# Substitutions in a Designed Minibinder against a Peptidase M24 Domain Protein

The target is a bacterial protein containing a peptidase M24 domain. The site offers an exposed strand edge, whose backbone can pair with a strand from a binder, but its side chains make mixed demands: greasy and aromatic groups alternate with charged ones, and a basic loop lies nearby. A binder must cover the first, satisfy the second and keep its own strand in register. Nothing here was measured: the structures are models, and each effect on binding is a computational call drawn from how a structure prediction model scored the interface.

Target sequence: MPTDRSVSVGEPILFDWGVRLNGYCSDISRTLFLGEPDPFFKTVYQVVKDAQFLAIEAIKPGVSTQAVDGVARDYITEKGFGDYFGHGLGHGVGLAVHEKPHLSPHRPMTLEVGMVTTVEPGIYIPKRGGVRLENMVVVKPEGAAALNHYPL

Starting binder sequence: GVEITIKLESYNPKLVKYTLERILKILLGIKLDEDGNIIYRSKAMENAEITIEKEERRDPEGYPIYVFSITIRI

The two are predicted to dock like this:
């Protein structure tokens, strides 16, 4: 297919989806590539994926929401992308899509058993593209438990 | 009832459109014409209220990002 910029393999596509059922919401993001990812965005994807993993591992009762955000934010900053992660790490999900707790650099609160939150680090390069991976977790006594097991 | 929201975004508007059309066809059994009108829907989607919206937003440096949103109510 001869194109100048019609369809380009290797560019990221941000895909968000949510379901509202019986007053409860879900919120999931993935980053998709048609074909082989651009090598730069392959690297960015791995940084986001690792940041998400580290942040989820830090979630447990008694931990500050600010501290969890800091785990992901510090990692992304160490990898050189700190200026490109311009939102909080996550938010609560319940009867509304965006509820407390907020995993962010601001207004810390203490995570408690039964809280549900998203963990959604992202790196967004102006003009070029962005990567975000978002999972929902529930805070259990032993740590974060995934509410879904779909591969990244 | 059930409400499903799907949002796709990219700097490449044709990539977003192509990806949207494949998601609608393969996962939801919905086919669009070139103007974005629904011309086919599977039996599962027969009574669904479907809204498809296009929008542009700007990144911090002013470059357009193209967004397609689908809302499905059953």
């Amino acid at each position: 297919m001869p194109t100048d910029r019609s369809v380009s393999v290797g560019e990221p596509i941000l895909f968000d989806w949510g379901v509202r059922l019986n007053g409860y919401c879900s919120d999931i993001s993935r980053t998709l590539f048609l074909g082989e990812p651009d090598p730069f965005f392959k690297t960015v994807y791995q940084v986001v994926k690792d940041a998400q993993f580290l942040a989820i591992e830090a979630i447990k009762p008694g931990v500050s929401t600010q501290a969890v955000d800091g785990v992901a934010r510090d990692y992304i900053t160490e990898k050189g992308f700190g200026d490109y992660f311009g939102h909080g790490l996550g938010h609560g999900v319940g009867l509304a899509v965006h509820e407390k707790p907020h995993l962010s650099p601001h207004r810390p609160m203490t995570l408690e058993v039964g809280m549900v939150t998203t963990v959604e680090p992202g790196i967004y390069i102006p003009k070029r593209g962005g990567v975000r991976l978002e999972n929902m977790v529930v805070v259990k006594p032993e740590g974060a438990a995934a509410l879904n097991h779909y591969p990244l | 009832g059930v409400e499903i929201t799907i949002k796709l975004e990219s700097y490449n508007p044709k990539l977003v459109k192509y990806t949207l059309e494949r998601i609608l066809k393969i996962l939801l059994g919905i086919k669009l014409d070139e103007d974005g009108n629904i011309i086919y829907r599977s039996k599962a989607m027969e009574n669904a209220e479907i809204t498809i919206e296009k929008e542009e937003r700007r990144d911090p440096e002013g470059y357009p990002i193209y967004v397609f949103s689908i809302t499905i109510r059953i």

In the starting model, the binder's first strand paired with target residues Leu14 to Arg20. Its first helix covered Ile13 and Leu34 of the target, while binder residues Tyr11, Asp59, Glu61 and Tyr63 met the target loop around Pro126 and Lys127.

1. Modeling suggested that, upon Leu8Tyr, Asp59Tyr and Tyr63Glu, the binder lost a great deal of affinity for the target. Leu8, on the first strand, had packed against target Phe15; Asp59 had bonded to the backbone of target Lys127, and Tyr63 had rested on that lysine. The variant could not be placed with confidence, so its new contacts cannot be read. The bulkier, more polar Tyr8 may have suited the greasy Phe15 surface poorly, but the three effects cannot be separated. The starting design was kept.

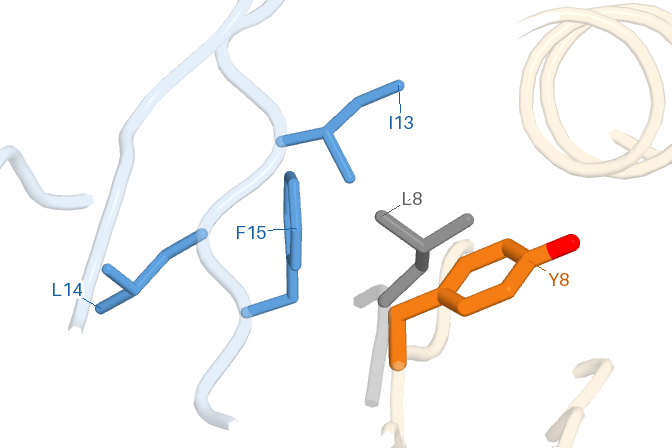
Close-up of Leu8Tyr with target residues Ile13, Leu14 and Phe15; the old side chain is gray, the new one orange and the target blue. Each close-up shows one of several predicted models, with close polar atoms joined by dashes; the description keeps to bonds found in a majority of the models.

2. The grip of the Lys7Arg, Leu15Trp and Glu61Asp variant on the target was predicted to loosen. Arg7 kept the strand's backbone pairing with target Asp16, and Asp61 still touched target Pro126. On the helix, Leu15 had covered target Ile13 and Leu34; Trp15 kept Leu34 but exchanged Ile13 for Val9. The large indole was perhaps too big for this spot. The substitutions were dropped.

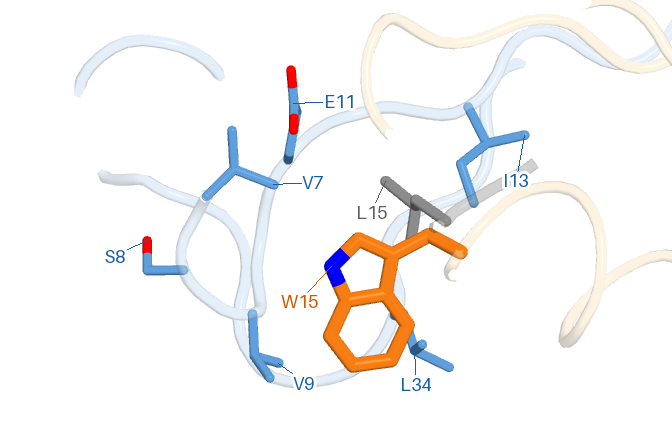
Close-up of Leu15Trp with target residues Val7, Ser8, Val9, Glu11, Ile13 and Leu34.

3. With Glu9Gln and Tyr11Met, the predicted affinity of the binder for the target stayed about where it was. Gln9 kept the strand pairing and packing at target Leu14, without the negative charge that Glu9 had held near target Asp16. Met11 stayed on target Lys127, Arg128 and Gly129 but lost Pro126 and the side-chain bond to Lys127's backbone. Relief of like charge may have offset that loss. The starting design remained the best design so far.

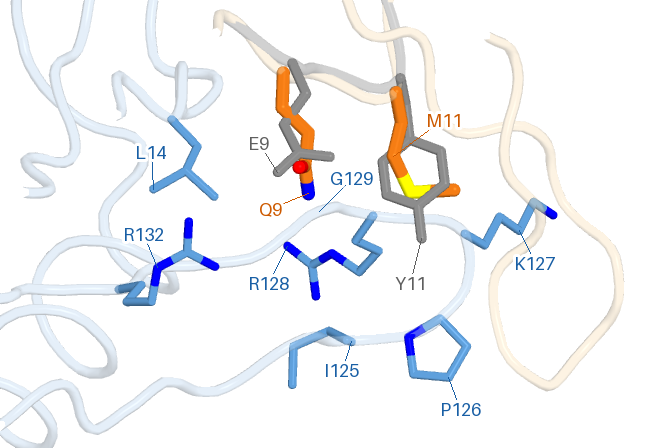
Close-up of Tyr11Met and Glu9Gln with target residues Leu14, Ile125, Pro126, Lys127, Arg128, Gly129 and Arg132.

4. Against the target, the Glu3Asp and Ile6Gly variant was predicted to perform about on par with the best design so far. Asp3 kept both the negative charge and the backbone pairing with target Arg20. Gly6 gave up the packing of Ile6 on target Phe15, leaving only faint touches on Asp16 and Trp17. Binder residues Leu8 and Ile23 also covered Phe15, which may be why the loss cost little. Neither substitution was carried forward.

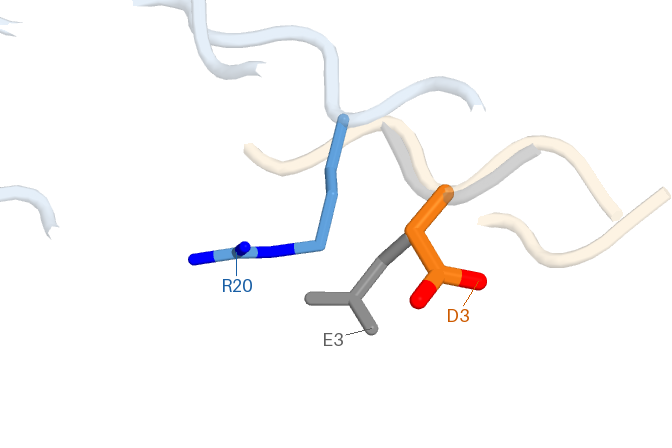
Close-up of Glu3Asp with target residue Arg20.

5. In this binder, Lys14Glu and Tyr63Gln were predicted to reduce binding. Residue 14, on the helix, touched target Ser6 before and after, and residue 63 stayed on target Lys127. Binder Glu61 even gained a salt bridge to Lys127, but Asp59 lost its packing on target Pro126. That loss may have contributed, though the contacts give no clear explanation. The starting residues stayed.

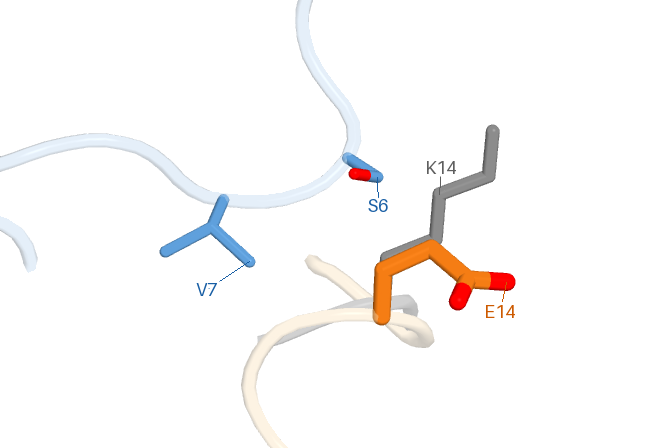
Close-up of Lys14Glu with target residues Ser6 and Val7.

6. Modeling suggested that, upon Val2Thr, Ile4Gln and Leu15Phe, the binder lost affinity for the target. Thr2 made the same faint touches as Val2, and Gln4 gained a hydrogen bond to target Trp17. Phe15 held target Ile13 and Leu34 and added Val7. Contacts were thus gained rather than lost, and they do not explain the decline. The variant was set aside.

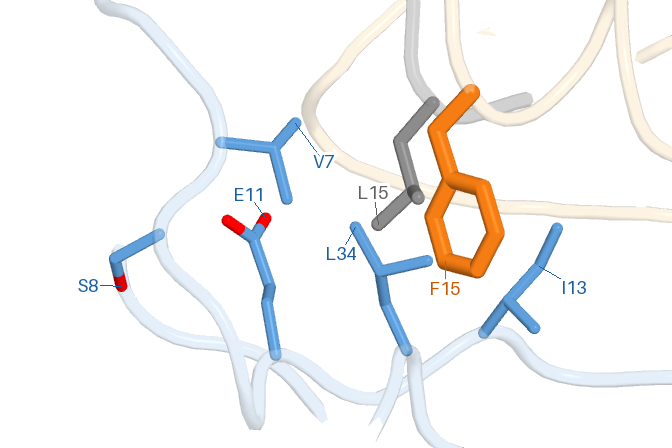
Close-up of Leu15Phe with target residues Val7, Ser8, Glu11, Ile13 and Leu34.

7. The grip of the Tyr11Asp and Asn12Arg variant on the target was predicted to loosen greatly. Both residues sit in the loop after the first strand. Tyr11 had spread over target residues 126 to 129 and bonded to Lys127's backbone; Asn12 had bonded to target Glu11 and the backbone of Arg5. No reliable placement emerged for the variant. Loss of the broad aromatic ring is a plausible contributor, since Asp11 cannot cover the same surface. The best design so far was unchanged.

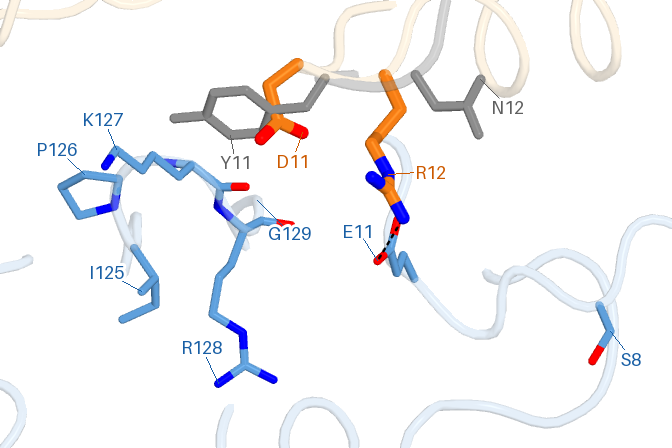
Close-up of Tyr11Asp and Asn12Arg with target residues Ser8, Glu11, Ile125, Pro126, Lys127, Arg128 and Gly129.

8. With Glu9Gln, Leu15Arg and Glu61Gln, the predicted affinity of the binder for the target fell. Gln9 again held target Leu14, and Gln61 still met Pro126. Arg15 kept target Leu34 but moved from Ile13 to Glu11. A charged side chain was probably a poor replacement for leucine beside greasy Ile13, even with an acidic neighbor to meet. None of the three was retained.

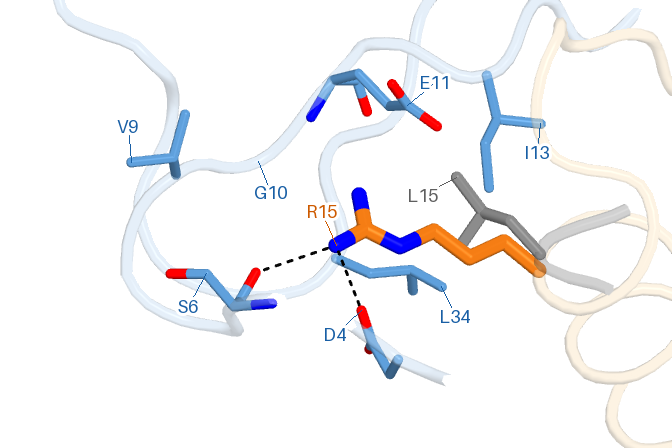
Close-up of Leu15Arg with target residues Asp4, Ser6, Val9, Gly10, Glu11, Ile13 and Leu34.

9. Against the target, the Asn12Glu, Asp59Ser and Tyr63Trp variant was predicted to perform far worse than the best design so far. The starting residues had supplied bonds to target Glu11 and to the backbones of Arg5 and Lys127, plus packing on Pro126 and Lys127. The model offered no trustworthy pose from which to judge their replacements. Glu12 may have repelled target Glu11, but Arg12 had also been in a failing variant, so charge alone is an incomplete account. The starting design was retained.

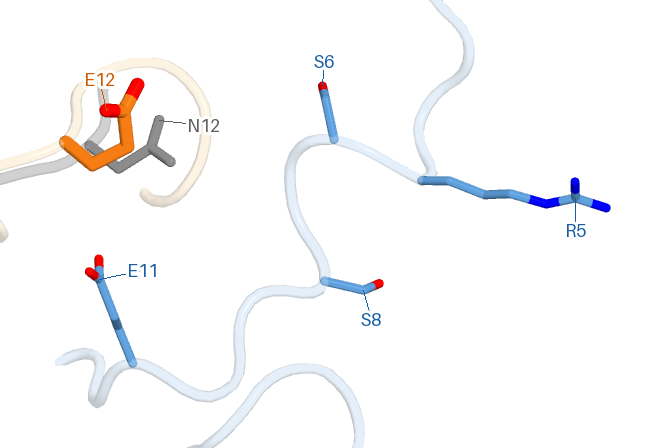
Close-up of Asn12Glu with target residues Arg5, Ser6, Ser8 and Glu11.

10. In this binder, Glu9Ile, Leu15Gln and Tyr18Met were predicted to reduce binding. Ile9 kept its place on target Leu14. On the helix, Gln15 held Leu34 but lost Ile13, Met18 lost the contact Tyr18 had made with Leu34, and unchanged Thr19 came away from Ile13. Thinner nonpolar cover over these two target residues is the likeliest reason. The variant went no further.

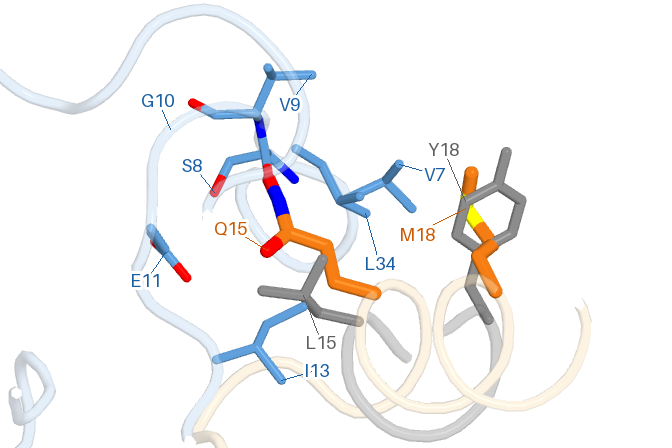
Close-up of Leu15Gln and Tyr18Met with target residues Val7, Ser8, Val9, Gly10, Glu11, Ile13 and Leu34.

11. Modeling suggested that, upon Val2Ile, Glu9Met and Ile23Thr, the binder roughly retained its affinity for the target. Ile2 packed on target Leu21, where Val2 had made only faint touches. Met9 held Leu14, and Thr23 stayed on Phe15. Binder Ile6 and Leu15 also gained target Trp17 and Val7, respectively. Why these additions brought no predicted benefit is not evident from the contacts. The starting design still stood.

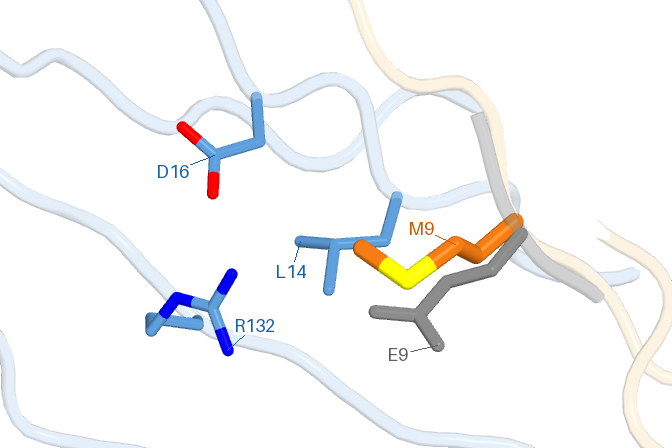
Close-up of Glu9Met with target residues Leu14, Asp16 and Arg132.

12. The grip of the Lys7Met, Glu9Ala and Tyr63Met variant on the target was predicted to loosen. Met7 kept its backbone pairing and packed on target Asp16, while Met63 remained on Lys127. Ala9 kept the pairing with Leu14 but not the side-chain packing, and binder Glu61 gained a salt bridge to Lys127. Alanine's small size may have left Leu14 undercovered. These substitutions were discarded.

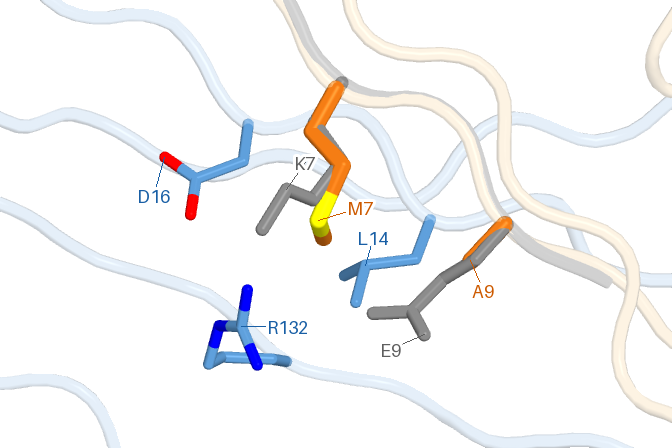
Close-up of Lys7Met and Glu9Ala with target residues Leu14, Asp16 and Arg132.

13. With Glu9Gln, Ser10Ala and Lys14Asp, the predicted affinity of the binder for the target rose. Gln9 held Leu14 without a like charge near Asp16. Ala10 lightly touched target Ile13 as well as Glu11 and Pro12, whereas Asp14 lost Lys14's contact with Ser6. The backbones of binder Tyr11 and Asn12 both gained hydrogen bonds to target Glu11, and Leu15 packed there too. Charge relief may have helped, but Gln9 had twice appeared without a gain, so it cannot be credited alone. All three were carried forward.

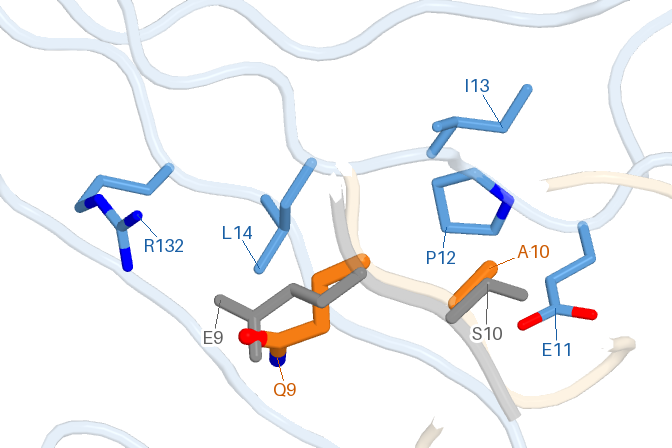
Close-up of Glu9Gln and Ser10Ala with target residues Glu11, Pro12, Ile13, Leu14 and Arg132.

14. Against the target, the Glu3Gln, Leu8Arg and Glu61Ala variant was predicted to perform far worse than the best design so far. Glu3 had paired with Arg20 through its backbone, Leu8 had packed on Ile13 and Phe15, and Glu61 had touched Pro126. The modelled pose was too uncertain to show what replaced them. A charged Arg8 would be ill suited to that greasy pair, although its share of the loss is unknown. The step 13 design was kept.

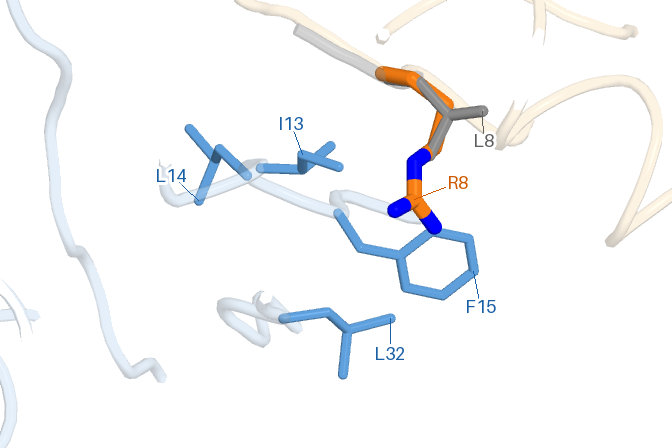
Close-up of Leu8Arg with target residues Ile13, Leu14, Phe15 and Leu32.

15. In this binder, Leu28Tyr and Ile74Gln were predicted to boost binding. Leu28, late in the helix, had made no steady target contact; Tyr28 brushed target Trp17. Residue 74, at the chain's end, was clear of the target either way, and Leu15 gained Val9. An aromatic partner for Trp17 may have helped. Both substitutions joined the best design so far.

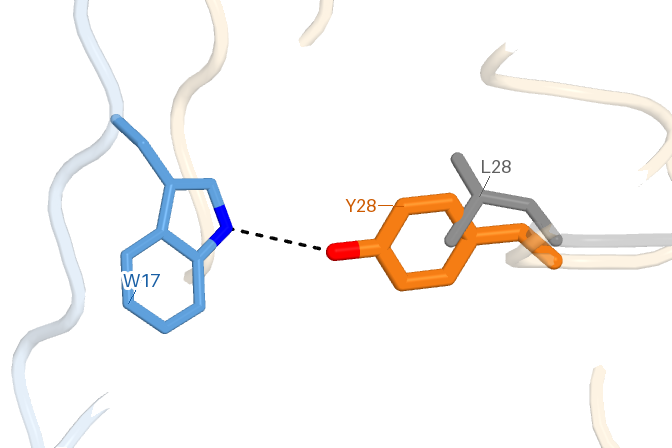
Close-up of Leu28Tyr with target residue Trp17.

16. Modeling suggested that, upon Val2Ile, Leu20Phe and Leu27Gly, the binder gained affinity for the target. Ile2 packed on target Val19, where the smaller Val2 had only grazed the strand. Helix residues 20 and 27 made no steady contact before or after, and Leu15 lost Val9. Better nonpolar cover by Ile2 is a plausible part of the gain, but the other two cannot be ruled out. All three were kept.

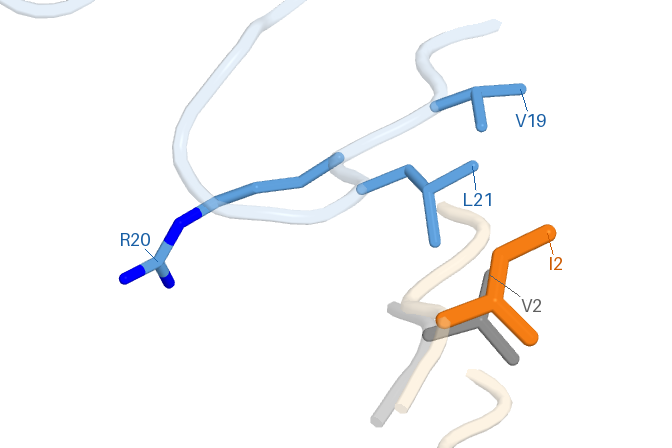
Close-up of Val2Ile with target residues Val19, Arg20 and Leu21.

17. The grip of the Glu21Ser, Leu24Met and Thr71Ile variant on the target was predicted neither to tighten nor to loosen appreciably. Residues 21 and 24 lie on the helix and 71 on the last strand; none made steady contact with the target, before or after. The absence of a clear effect fits their distance from the interface. The step 16 design was retained.

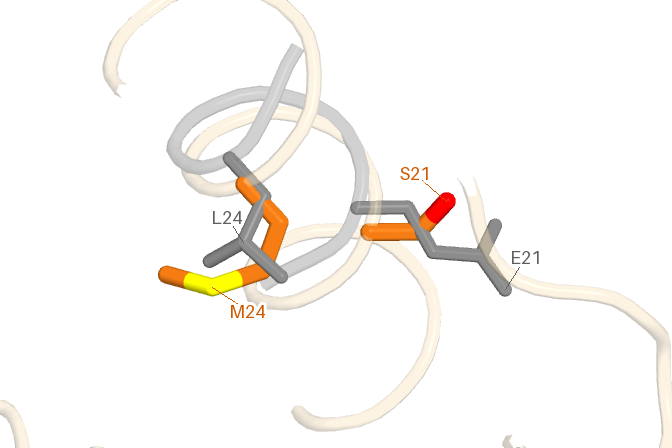
Close-up of Glu21Ser and Leu24Met, with no target residue close enough to be drawn.

18. With Leu15Ile, Glu46Gln and Ile70Ala, the predicted affinity of the binder for the target rose. Ile15 held target Glu11, Ile13 and Leu34 but released Val7. Residues 46 and 70 had no steady target contact in either form. Ala10 gained packing on Ile13, while binder Ile6 lost Trp17. Ile15 preserved the nonpolar cover, but the mixed contacts do not clearly account for the gain. The three substitutions were carried forward.

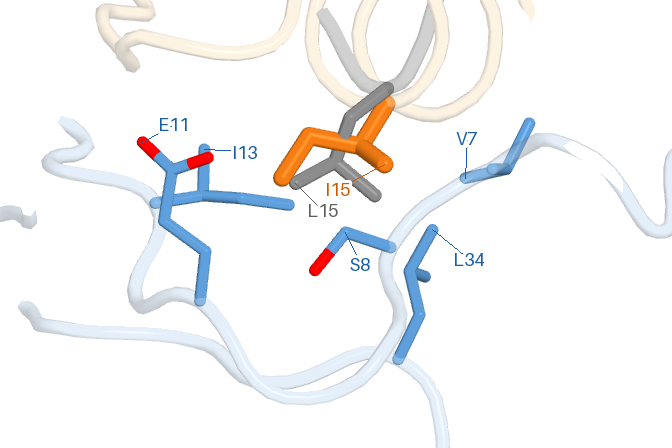
Close-up of Leu15Ile with target residues Val7, Ser8, Glu11, Ile13 and Leu34.

19. Against the target, the Ile2Val, Gln9Glu and Ala10Ser variant, which restored three starting residues, was predicted to perform far worse than the best design so far. Val2 only grazed the strand that Ile2 had packed against, and Glu9 kept its contacts with Leu14. Ser10 stayed on Ile13, but the backbone bonds from binder Tyr11 and Asn12 to target Glu11 vanished, leaving a side-chain bond from Asn12. A returning negative charge near Asp16 may have contributed, though the contacts hardly account for so large a drop. The step 18 design stood.

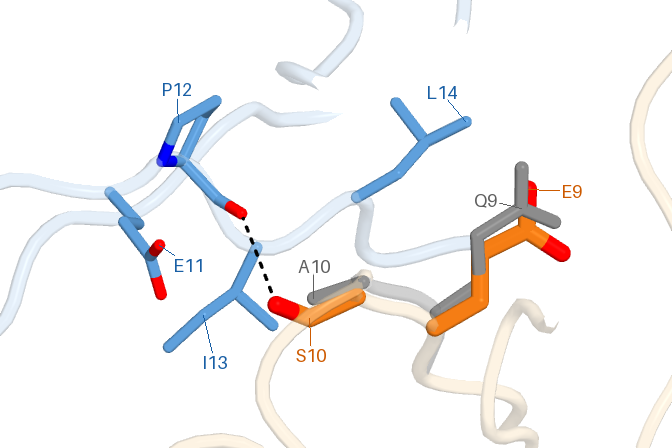
Close-up of Gln9Glu and Ala10Ser with target residues Glu11, Pro12, Ile13 and Leu14.

The design from step 18 was therefore the overall best, and it was predicted to bind far better than the starting design.

Final binder sequence: GIEITIKLQAYNPDIVKYTFERILKIGYGIKLDEDGNIIYRSKAMQNAEITIEKEERRDPEGYPIYVFSATIRQ

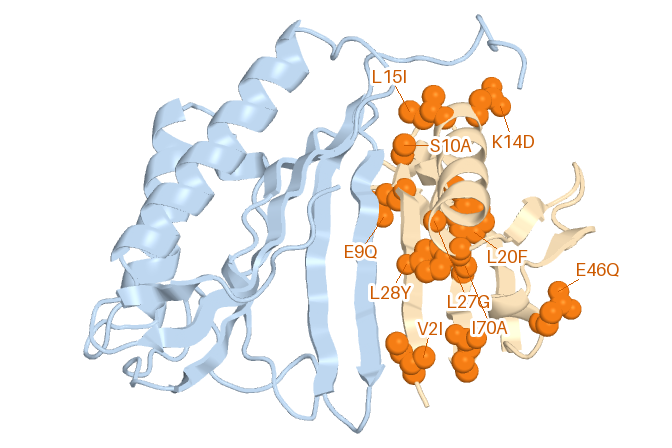
The whole final complex, with the target pale blue, the binder pale orange and the side chains that differ from the start as orange spheres.

What this target wants from a binder, so far as the predictions show, is a well-paired first strand flanked by nonpolar cover. Every step combined substitutions, so these lessons concern patterns, not isolated effects. At position 8 the predictions favor leucine over Ile13 and Phe15; variants with tyrosine or arginine there fared far worse. At position 9, neutral glutamine, able to hold Leu14 without adding negative charge near Asp16, belongs to the best design, though it did not always bring a gain. Isoleucine at position 2 offers fuller cover of the strand than valine.

On the helix, position 15 favors a mid-sized nonpolar side chain against Ile13 and Leu34: leucine served and isoleucine was in the best design, while variants with tryptophan, phenylalanine, arginine or glutamine all declined. Tyrosine at position 28 is a promising partner for Trp17. In the loops, Tyr11, Asn12 and Asp59 are best left in place. Methionine at 11 was tolerated in one combination, but variants with aspartate there, a charged residue at 12, or tyrosine or serine at 59 fell sharply. Tyr63 also merits caution, as every variant replacing it was predicted to be weaker. An added contact, even a salt bridge to Lys127, did not guarantee a predicted gain.